Student: The target is bacterial holo-[acyl-carrier-protein] synthase.

Target sequence: MIFGVGIDLVEIGRIETILKKWEEKFLCRIYSAEEIRYCNQRARPAVHFAARFAVKEAFLKAIGLGMGGGVRFRDIETIHDERGKPVLKLAGGASSFLEAHEIRAVHLTISHTNAHATAIVILER

Starting nanobody, numbered sequentially rather than by an antibody scheme: QLQLVESGGGLVQAGGSMRLSCAASRNIENMTVGWHRQAPGKQRELVAKIFLDLTDYADSVKGRFTISRDNTKNTVYLQMNSLKVEDTAVYYCAASKILSDEAYWGQGTQVTVSS

This is the structural model for those sequences.
């Protein structure tokens, strides 16, 4: 049974602007060390930072934007499975939320153009 | 719909202090919240903004104004110290997702600094 669905659309140029302004401060607040390493290894890092930001926002929408504190952006990590498919790794408050609400499955898909990145997150009980 | 309500404005003497509050109708923890002001005959300008624990200030208010937030109350504050007559304006609270053009605005609160 579907518990929640979230979608987010991120303008890549806005990520580029924010990275220029706050640099490491922004990165460390939003992304895990592994996400930063992965994105910086890509030909156009901003695309991948934007995609991961869209994932985090989509997840937060799926659990309800009014859920309050305890769920950090860094707790919502995009990693890759053995086939290279993006999947969610959840920690801290995000993991606790799933356990408390008996969420058994988390689904993720990502798409992007030259200008925008988007992600969909589906939570199942 | 997100609703924002500013409070705490009024009349204060130059050199005084005042604290503005922006109460949100729902959770704004992961949003960028900013204070803007518009003086008579001037364009609206950004005064301060906050995202998580990251803050930014207009040069004209650095060292005098402090933006902060209380997520348990869905409220963002602007502490204004060492007020000057030129700080006289209507102060508006605005909230948006950090990467969105869409912003929600409050109705504003008047701050008047007398000499």
């Amino acid at each position: 049974m579907i518990f929640g669905v979230g979608i987010d659309l991120v303008e890549i140029g806005r990520i580029e602007t924010i990275l220029k302004k706050w640099e490491e401060k922004f990165l460390c607040r939003i992304y895990s060390a592994e996400e930063i390493r992965y994105c910086n290894q890509r030909a156009r890092p901003a695309v991948h930072f934007a995609a991961r930001f869209a994932v985090k926002e989509a997840f937060l929408k799926a659990i309800g934007l009014g859920m309050g504190g305890g769920v950090r952006f860094r707790d919502i990590e995009t990693i890759h499975d053995e086939r290279g498919k993006p999947v969610l790794k959840l920690a801290g408050g995000a993991s606790s939320f799933l356990e408390a609400h008996e969420i058994r499955a988390v689904h993720l898909t990502i798409s992007h153009t030259n200008a925008h990145a988007t992600a969909i997150v589906i939570l199942e009980r | 719909q997100l609703q924002l309500v500013e409070s705490g404005g009024g009349l204060v003497q130059a050199g005084g202090s005042m604290r503005l509050s922006c109460a949100a109708s729902r959770n704004i923890e992961n949003m960028t919240v900013g204070w803007h002001r518009q003086a008579p005959g001037k364009q609206r300008e950004l005064v301060a903004k906050i995202f998580l624990d990251l803050t930014d200030y207009a040069d004209s208010v650095k060292g005098r104004f402090t933006i902060s937030r209380d997520n348990t109350k869905n409220t963002v504050y602007l502490q204004m110290n060492s007020l000057k007559v030129e700080d006289t304006a209507v102060y508006y609270c605005a909230a948006s997702k950090i990467l969105s053009d869409e912003a929600y605005w409050g109705q504003g609160t008047q701050v008047t600094v007398s000499s």

Tutor: All structures and binding outcomes here are computed predictions, not assay measurements.

Student: The binder's Asp53, in CDR2, lies against the target's Arg29 and forms a salt bridge with it. How is predicted binding affected by D53K?

Tutor: Negatively, so the start remains the working design. The variant has no reliable pose to inspect, but lysine would put a positive charge beside the arginine, probably turning attraction into repulsion.

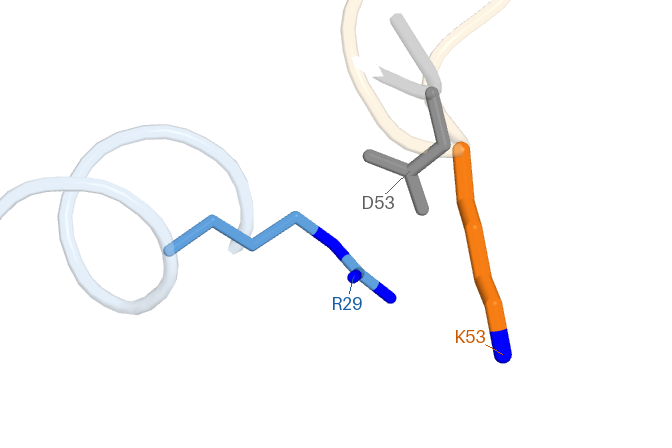
D53K is shown beside the target's Arg29, with the old side chain gray, the new one orange and target residues blue. Only one of the repeated predictions is pictured each time, with dashes for its possible hydrogen bonds; the text counts only contacts that most of the models share.

Student: Comment on whether D53L, replacing that same partner of Arg29, favours or disfavours binding.

Tutor: It disfavours predicted binding, and again no dependable pose emerges. Leucine is neutral, so losing the salt bridge seems costly even without repulsion. Asp53 stays.

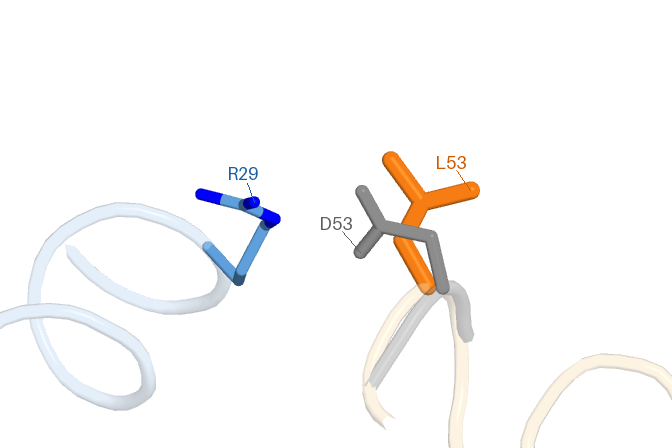
D53L is laid onto the earlier design's pose beside the target's Arg29.

Student: In CDR3, Ile98 touches the target's Ile18, Phe26 and Phe53. Does I98L make the binder stick better?

Tutor: Yes, predicted binding improves greatly, and this becomes the working design. Leu98 meets the same helical residues, but other contacts shift. The binder's Asn30 gains contact with the target's Leu60 and a hydrogen bond to the Gly68 backbone. Binder Lys97 reaches target Lys61, and binder Lys49 no longer sits near the like charge of target Lys21. Moving the side chain's branch point may let the whole nanobody settle better.

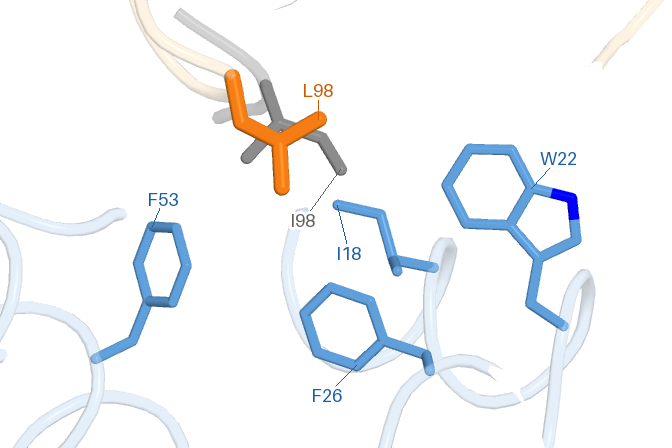
I98L is shown among the target's Ile18, Trp22, Phe26 and Phe53.

Student: Phe51, in CDR2, rests against the target's Ile30 and Phe73. What does F51D do?

Tutor: It makes predicted binding much worse, so Phe51 stays. No trustworthy pose results. The likely cost is exchanging a large nonpolar ring for a short, charged group that prefers water to these hydrophobic neighbours.

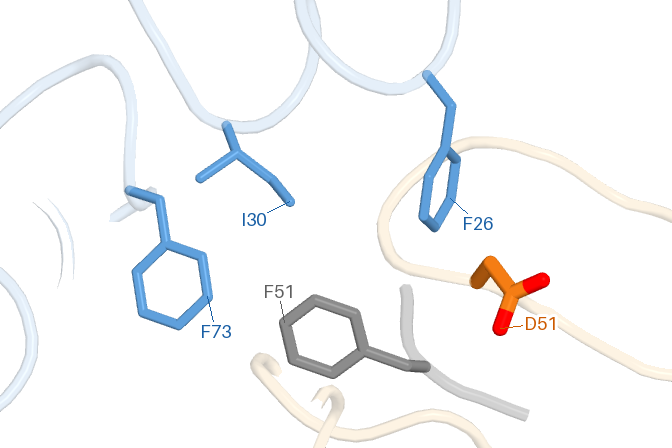
F51D is shown with the target's Phe26, Ile30 and Phe73.

Student: The binder's Glu29, in CDR1, touches target Gly69 and hydrogen-bonds to the Gly70 backbone. Its Leu99, in CDR3, contacts target Val10, Arg14, Ile15, Ile18 and Phe53, with a backbone hydrogen bond to Arg14. Do E29L and L99I together favour or disfavour binding?

Tutor: They disfavour it in the prediction, and neither is kept. Leu29 touches target Gly70 and Arg72 but lacks the hydrogen bond. Ile99 keeps its backbone bond, while its packing shrinks to Ile18 and Phe53. The binder's Asn27 and Asn30 also lose contacts. Either change could be responsible.

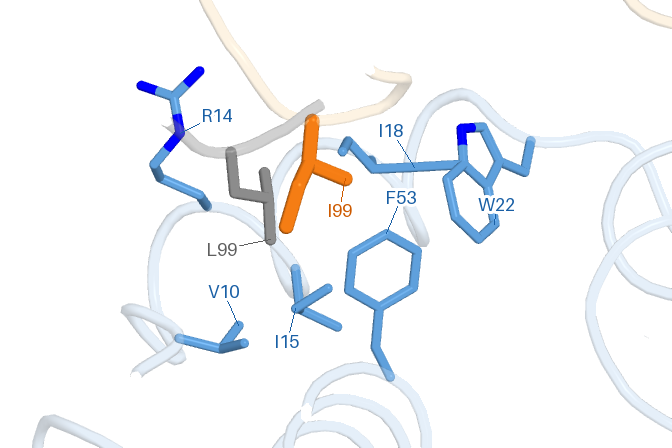
L99I is shown with the target's Val10, Arg14, Ile15, Ile18, Trp22 and Phe53.

Student: Lys97, in CDR3, forms a salt bridge with the target's Glu57 and touches its Lys61. Does K97W improve binding?

Tutor: Yes, the predicted gain is large, and Trp97 joins the working design. Its ring lies across target Glu57, Leu60 and Lys61. Binder Met31 now reaches target Leu65, and binder Phe51 adds target Phe26 and Phe53, although binder Leu54 leaves target Arg29. Charged side chains have nonpolar stems, and covering those along with Leu60 apparently outweighs the salt bridge.

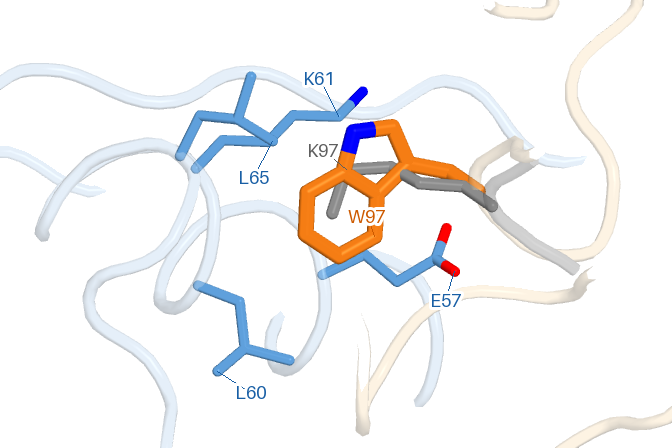
K97W is shown with the target's Glu57, Leu60, Lys61 and Leu65.

Student: Asp56, in CDR2, leans on the target's Lys21 and pairs with its charge. How is binding affected by D56E?

Tutor: It isn't, really, in the prediction. Glu56 keeps both the contact and the salt bridge, suggesting that the flexible lysine accommodates either acid. The working design retains Asp56.

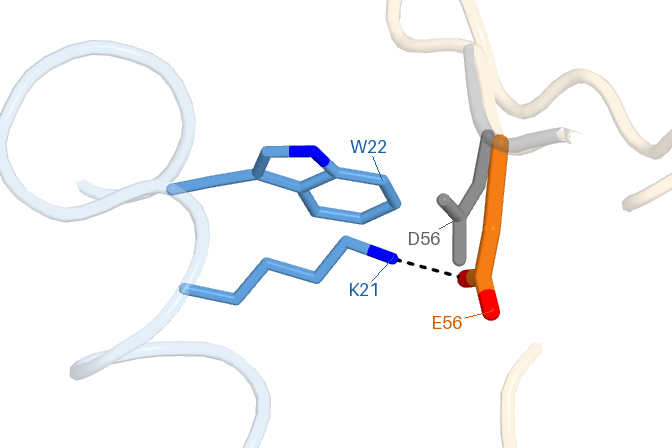
D56E is shown near the target's Lys21 and Trp22.

Student: Asn30, in CDR1, touches the target's Leu60 and Phe73 and hydrogen-bonds to the backbone of Gly68 and Val71. Is N30F favourable or unfavourable?

Tutor: Strongly unfavourable for predicted binding, so it is dropped. Phe30 touches all those residues, but its ring cannot make the hydrogen bonds. The neighbouring binder Glu29 also loses its hold on target Gly69 and Gly70. The bulk probably disturbs the fit along this glycine-rich loop, and a new contact between binder Leu2 and target Leu65 does not compensate.

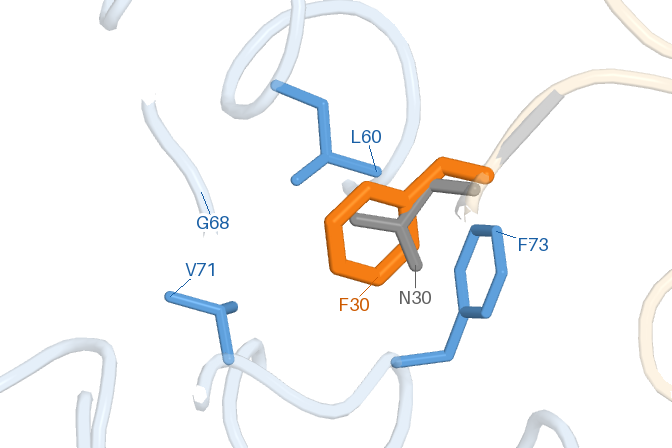
N30F is shown with the target's Leu60, Gly68, Val71 and Phe73.

Student: Suppose that loop-binding Asn30 changes along with Trp97, which covers target Glu57, Leu60 and Lys61. Do N30Y and W97R make the binder stick better?

Tutor: No, predicted binding is far worse, and the working design stands. Tyr30 touches target Val71 and Phe73, keeping the hydrogen bond to Val71 but not Gly68. Arg97 forms a salt bridge with Glu57 and touches target Leu65, while binder Asn27 and Glu29 lose their loop contacts. Both the disturbed loop and the missing tryptophan plausibly matter, but their shares cannot be separated.

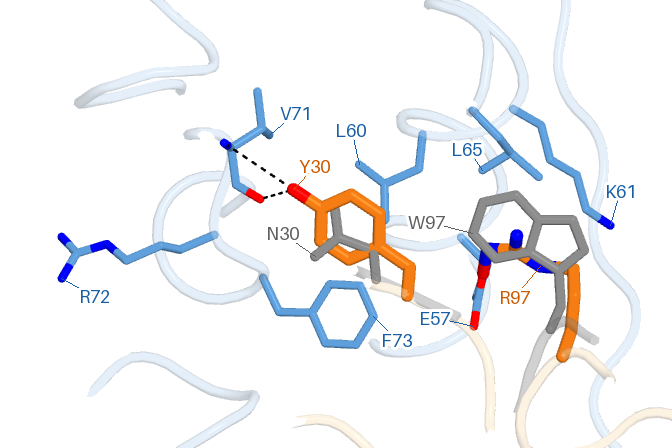
N30Y and W97R are shown with the target's Glu57, Leu60, Lys61, Leu65, Val71, Arg72 and Phe73.

Student: The binder's Leu98 nestles among target Ile18, Phe26 and Phe53, with a backbone hydrogen bond to Glu57. How does L98W affect predicted binding?

Tutor: Negatively, so Leu98 stays. Trp98 keeps those interactions and adds target Ile15. However, the binder's Phe51, Asp56 and Leu99 lose packing against the target's Phe26, Lys21 and Ile18, respectively. The larger ring seems to take up room at its neighbours' expense.

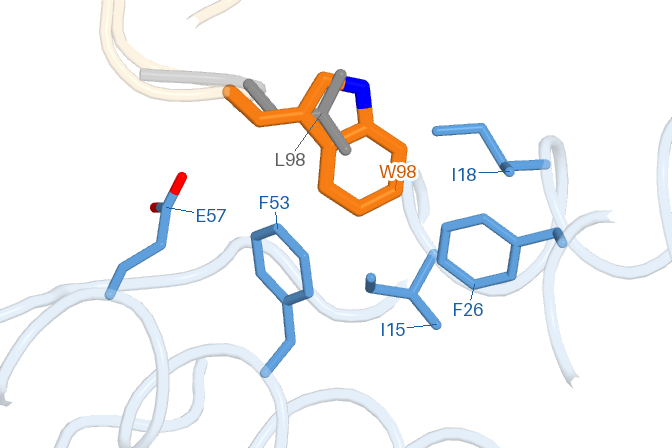
L98W is shown with the target's Ile15, Ile18, Phe26, Phe53 and Glu57.

Student: Arg26, in CDR1, lies along the target's Leu65 and Gly66. Comment on whether R26Q favours or disfavours binding.

Tutor: It is predicted to do neither, and Arg26 stays. Gln26 only grazes those residues, while binder Thr55 gains a backbone hydrogen bond to target Trp22. Either the arginine's contacts contribute little or the new bond offsets their loss.

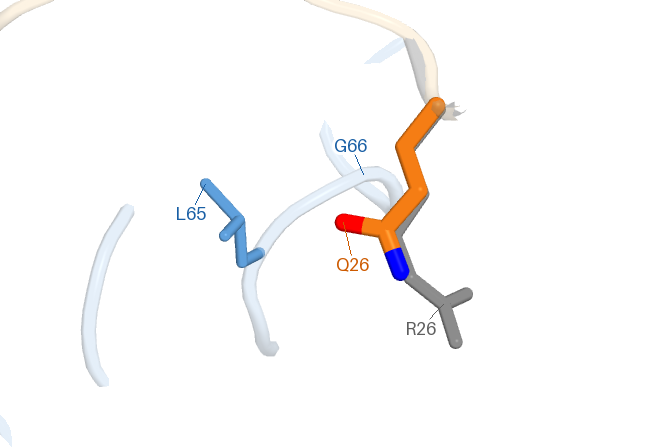
R26Q is shown beside the target's Leu65 and Gly66.

Student: In the working design, Leu54 touches target Trp22, Lys25 and Phe26. Leu99 touches target Arg14, Ile15 and Ile18 and has its backbone bond to Arg14. Do L54F and L99F strengthen binding?

Tutor: Yes, predicted binding improves, and both enter the working design. Each ring keeps its leucine's interactions, with Phe54 adding target Arg29 and Phe99 adding target Val10 and Phe53. Binder Asp56 loses its packing against Lys21 but retains the salt bridge. The larger side chains probably fill the surface along the helices more completely, though neither can be credited alone.

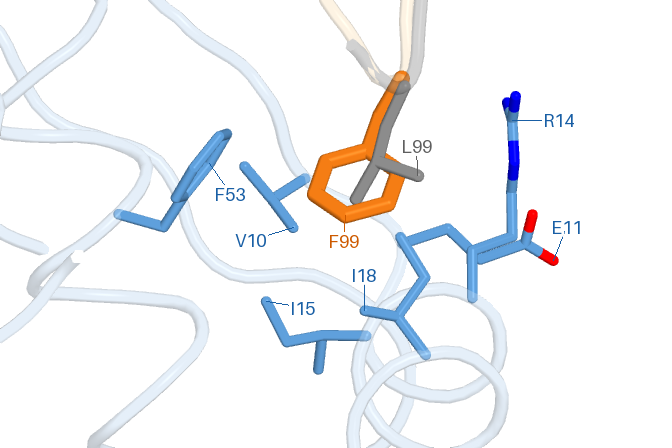
L99F is shown with the target's Val10, Glu11, Arg14, Ile15, Ile18 and Phe53.

Student: The binder's Asn27 touches target Gly66, while Asn30 still contacts Leu60 and Phe73 and bonds to Gly68 and Val71. What is the effect of N27L with N30F?

Tutor: Predicted binding weakens, so both asparagines stay. Leu27 still touches Gly66. Phe30 keeps Asn30's neighbours without the hydrogen bonds, and binder Glu29 again loses the loop. The resemblance to N30F alone points to the phenylalanine, leaving the effect of N27L uncertain.

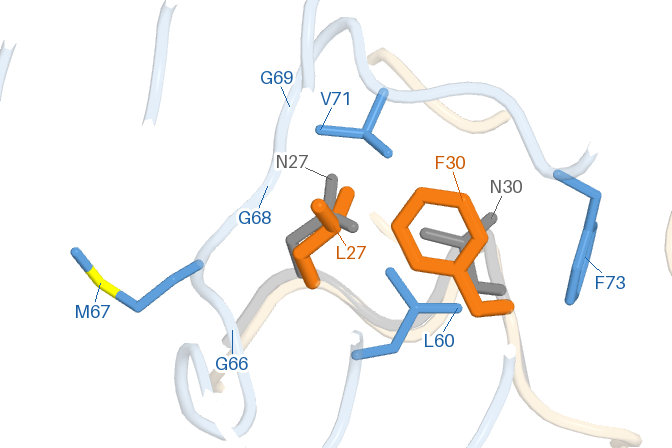
N27L and N30F are shown with the target's Leu60, Gly66, Met67, Gly68, Gly69, Val71 and Phe73.

Student: With those same Asn30 contacts at stake, does N30Y alone favour or disfavour binding?

Tutor: It disfavours predicted binding and is not kept. Tyr30 touches target Leu60, Gly68, Val71 and Phe73 and even preserves the backbone hydrogen bonds, so losing those bonds cannot be the whole explanation at this position. What the aromatic variants share is the loss of binder Glu29's contacts with Gly69 and Gly70, which suggests that a ring displaces its neighbour.

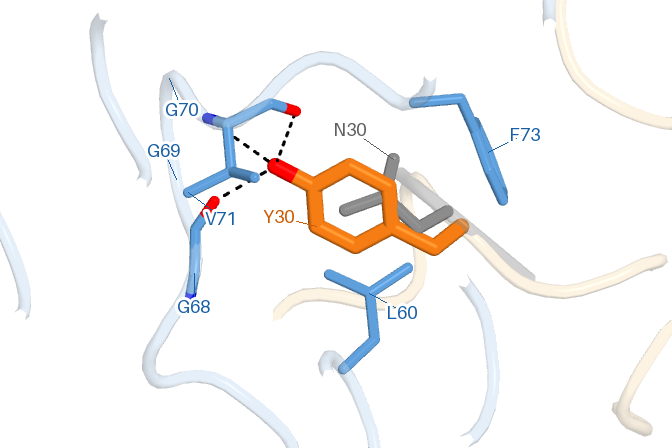
N30Y is shown with the target's Leu60, Gly68, Gly69, Gly70, Val71 and Phe73.

Student: The binder's Asp56 now has only its salt bridge to target Lys21. Does D56E make this working design stick better?

Tutor: No, predicted binding stays roughly where it was, and Asp56 remains. This time Glu56 hardly reaches Lys21. Since the outcome is similar whether the bridge survives or not, that pairing probably contributes little.

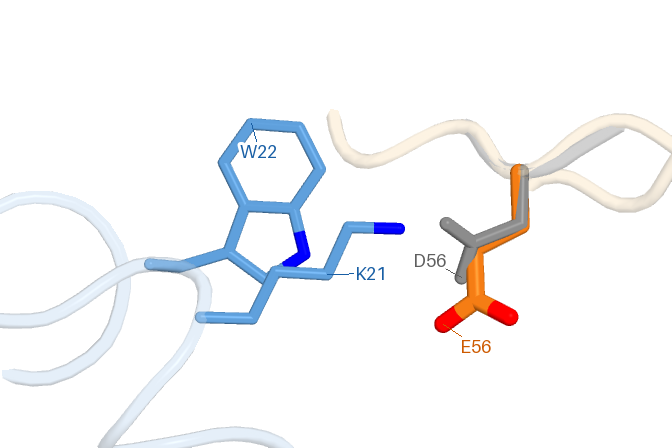
D56E is shown in this design with the target's Lys21 and Trp22.

Student: Tyr104, in CDR3, rests on the target's Leu65. How is binding affected by Y104I?

Tutor: The prediction is about the same, so Tyr104 stays. Ile104 makes only glancing contact with Leu65, while the binder's Leu2 comes to touch it. The tyrosine's contact may be minor, or Leu2 may stand in for it.

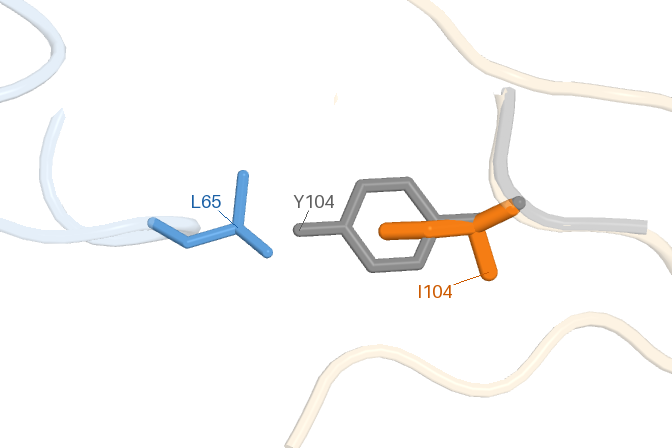
Y104I is shown beside the target's Leu65.

Student: Phe54, in CDR2, contacts the target's Trp22, Lys25, Phe26 and Arg29. Does F54Y help or hinder binding?

Tutor: Neither, by the prediction, and Phe54 is retained. Tyr54 keeps only Trp22 and Phe26. The binder's Phe51 and Leu98 gain target Trp22, Leu98 loses target Ile18 and Phe26, and binder Leu52 trades target Arg29 for Phe26. The hydroxyl seems to be accommodated by a rearrangement whose gains and losses roughly cancel.

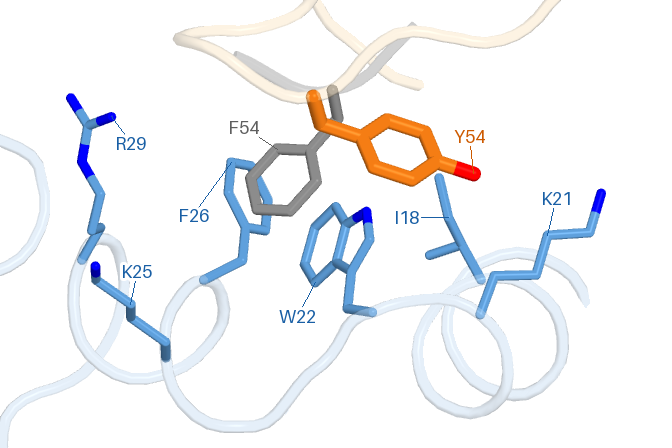
F54Y is shown with the target's Ile18, Lys21, Trp22, Lys25, Phe26 and Arg29.

Student: The binder's Glu29 holds target Gly69 and Gly70, and Asn30 bonds to Gly68 and Val71 beside Leu60 and Phe73. Do E29Y and N30Y together improve binding?

Tutor: No, they make predicted binding worse, and neither is kept. Tyr30 interacts as it does alone, while Tyr29 leaves the loop and hydrogen-bonds to the target's Arg29. Binder Leu2 replaces Tyr104 against target Leu65. The new hydrogen bond apparently fails to make up for the lost loop contacts.

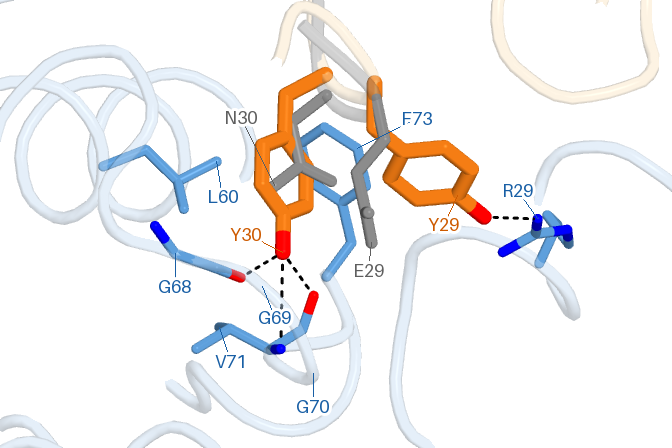
E29Y and N30Y are shown with the target's Arg29, Leu60, Gly68, Gly69, Gly70, Val71 and Phe73.

Student: Which design ranks best overall?

Tutor: The one carrying L54F, K97W, I98L and L99F. It is predicted to bind far better than the start, with a confidently modelled interface.

Its sequence: QLQLVESGGGLVQAGGSMRLSCAASRNIENMTVGWHRQAPGKQRELVAKIFLDFTDYADSVKGRFTISRDNTKNTVYLQMNSLKVEDTAVYYCAASWLFSDEAYWGQGTQVTVSS

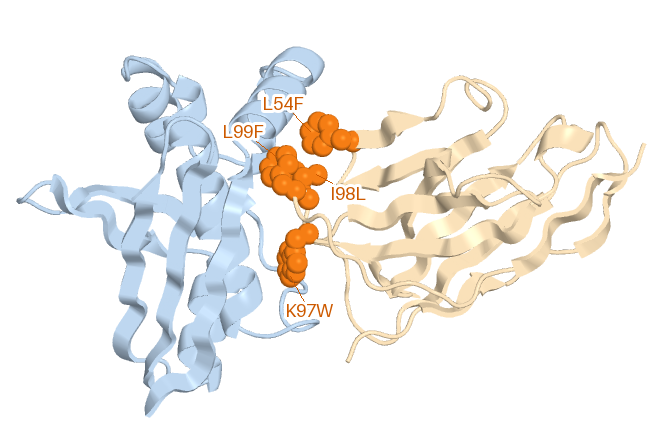
The whole final complex shows the target in pale blue and the binder in pale orange, with side chains that differ from the start as orange spheres.

Student: What does this target want from a binder?

Tutor: The predictions favour well-fitted hydrophobic side chains against its helices. The clearest gains come from tryptophan at binder position 97, across target Glu57, Leu60 and Lys61, and leucine at 98, where both isoleucine and tryptophan fare worse. Phenylalanines at 54 and 99 help as a pair, and tyrosine is tolerated at 54.

They also favour keeping the binder's Phe51 in its nonpolar patch, Asp53 opposite target Arg29, and compact Asn30 beside Glu29, both hydrogen-bonded to the backbone of the target's glycine-rich loop. Binder positions 26, 56 and 104 tolerate the changes tried. The things to avoid are aromatic rings at 30, aspartate at 51 and losing the acid at 53.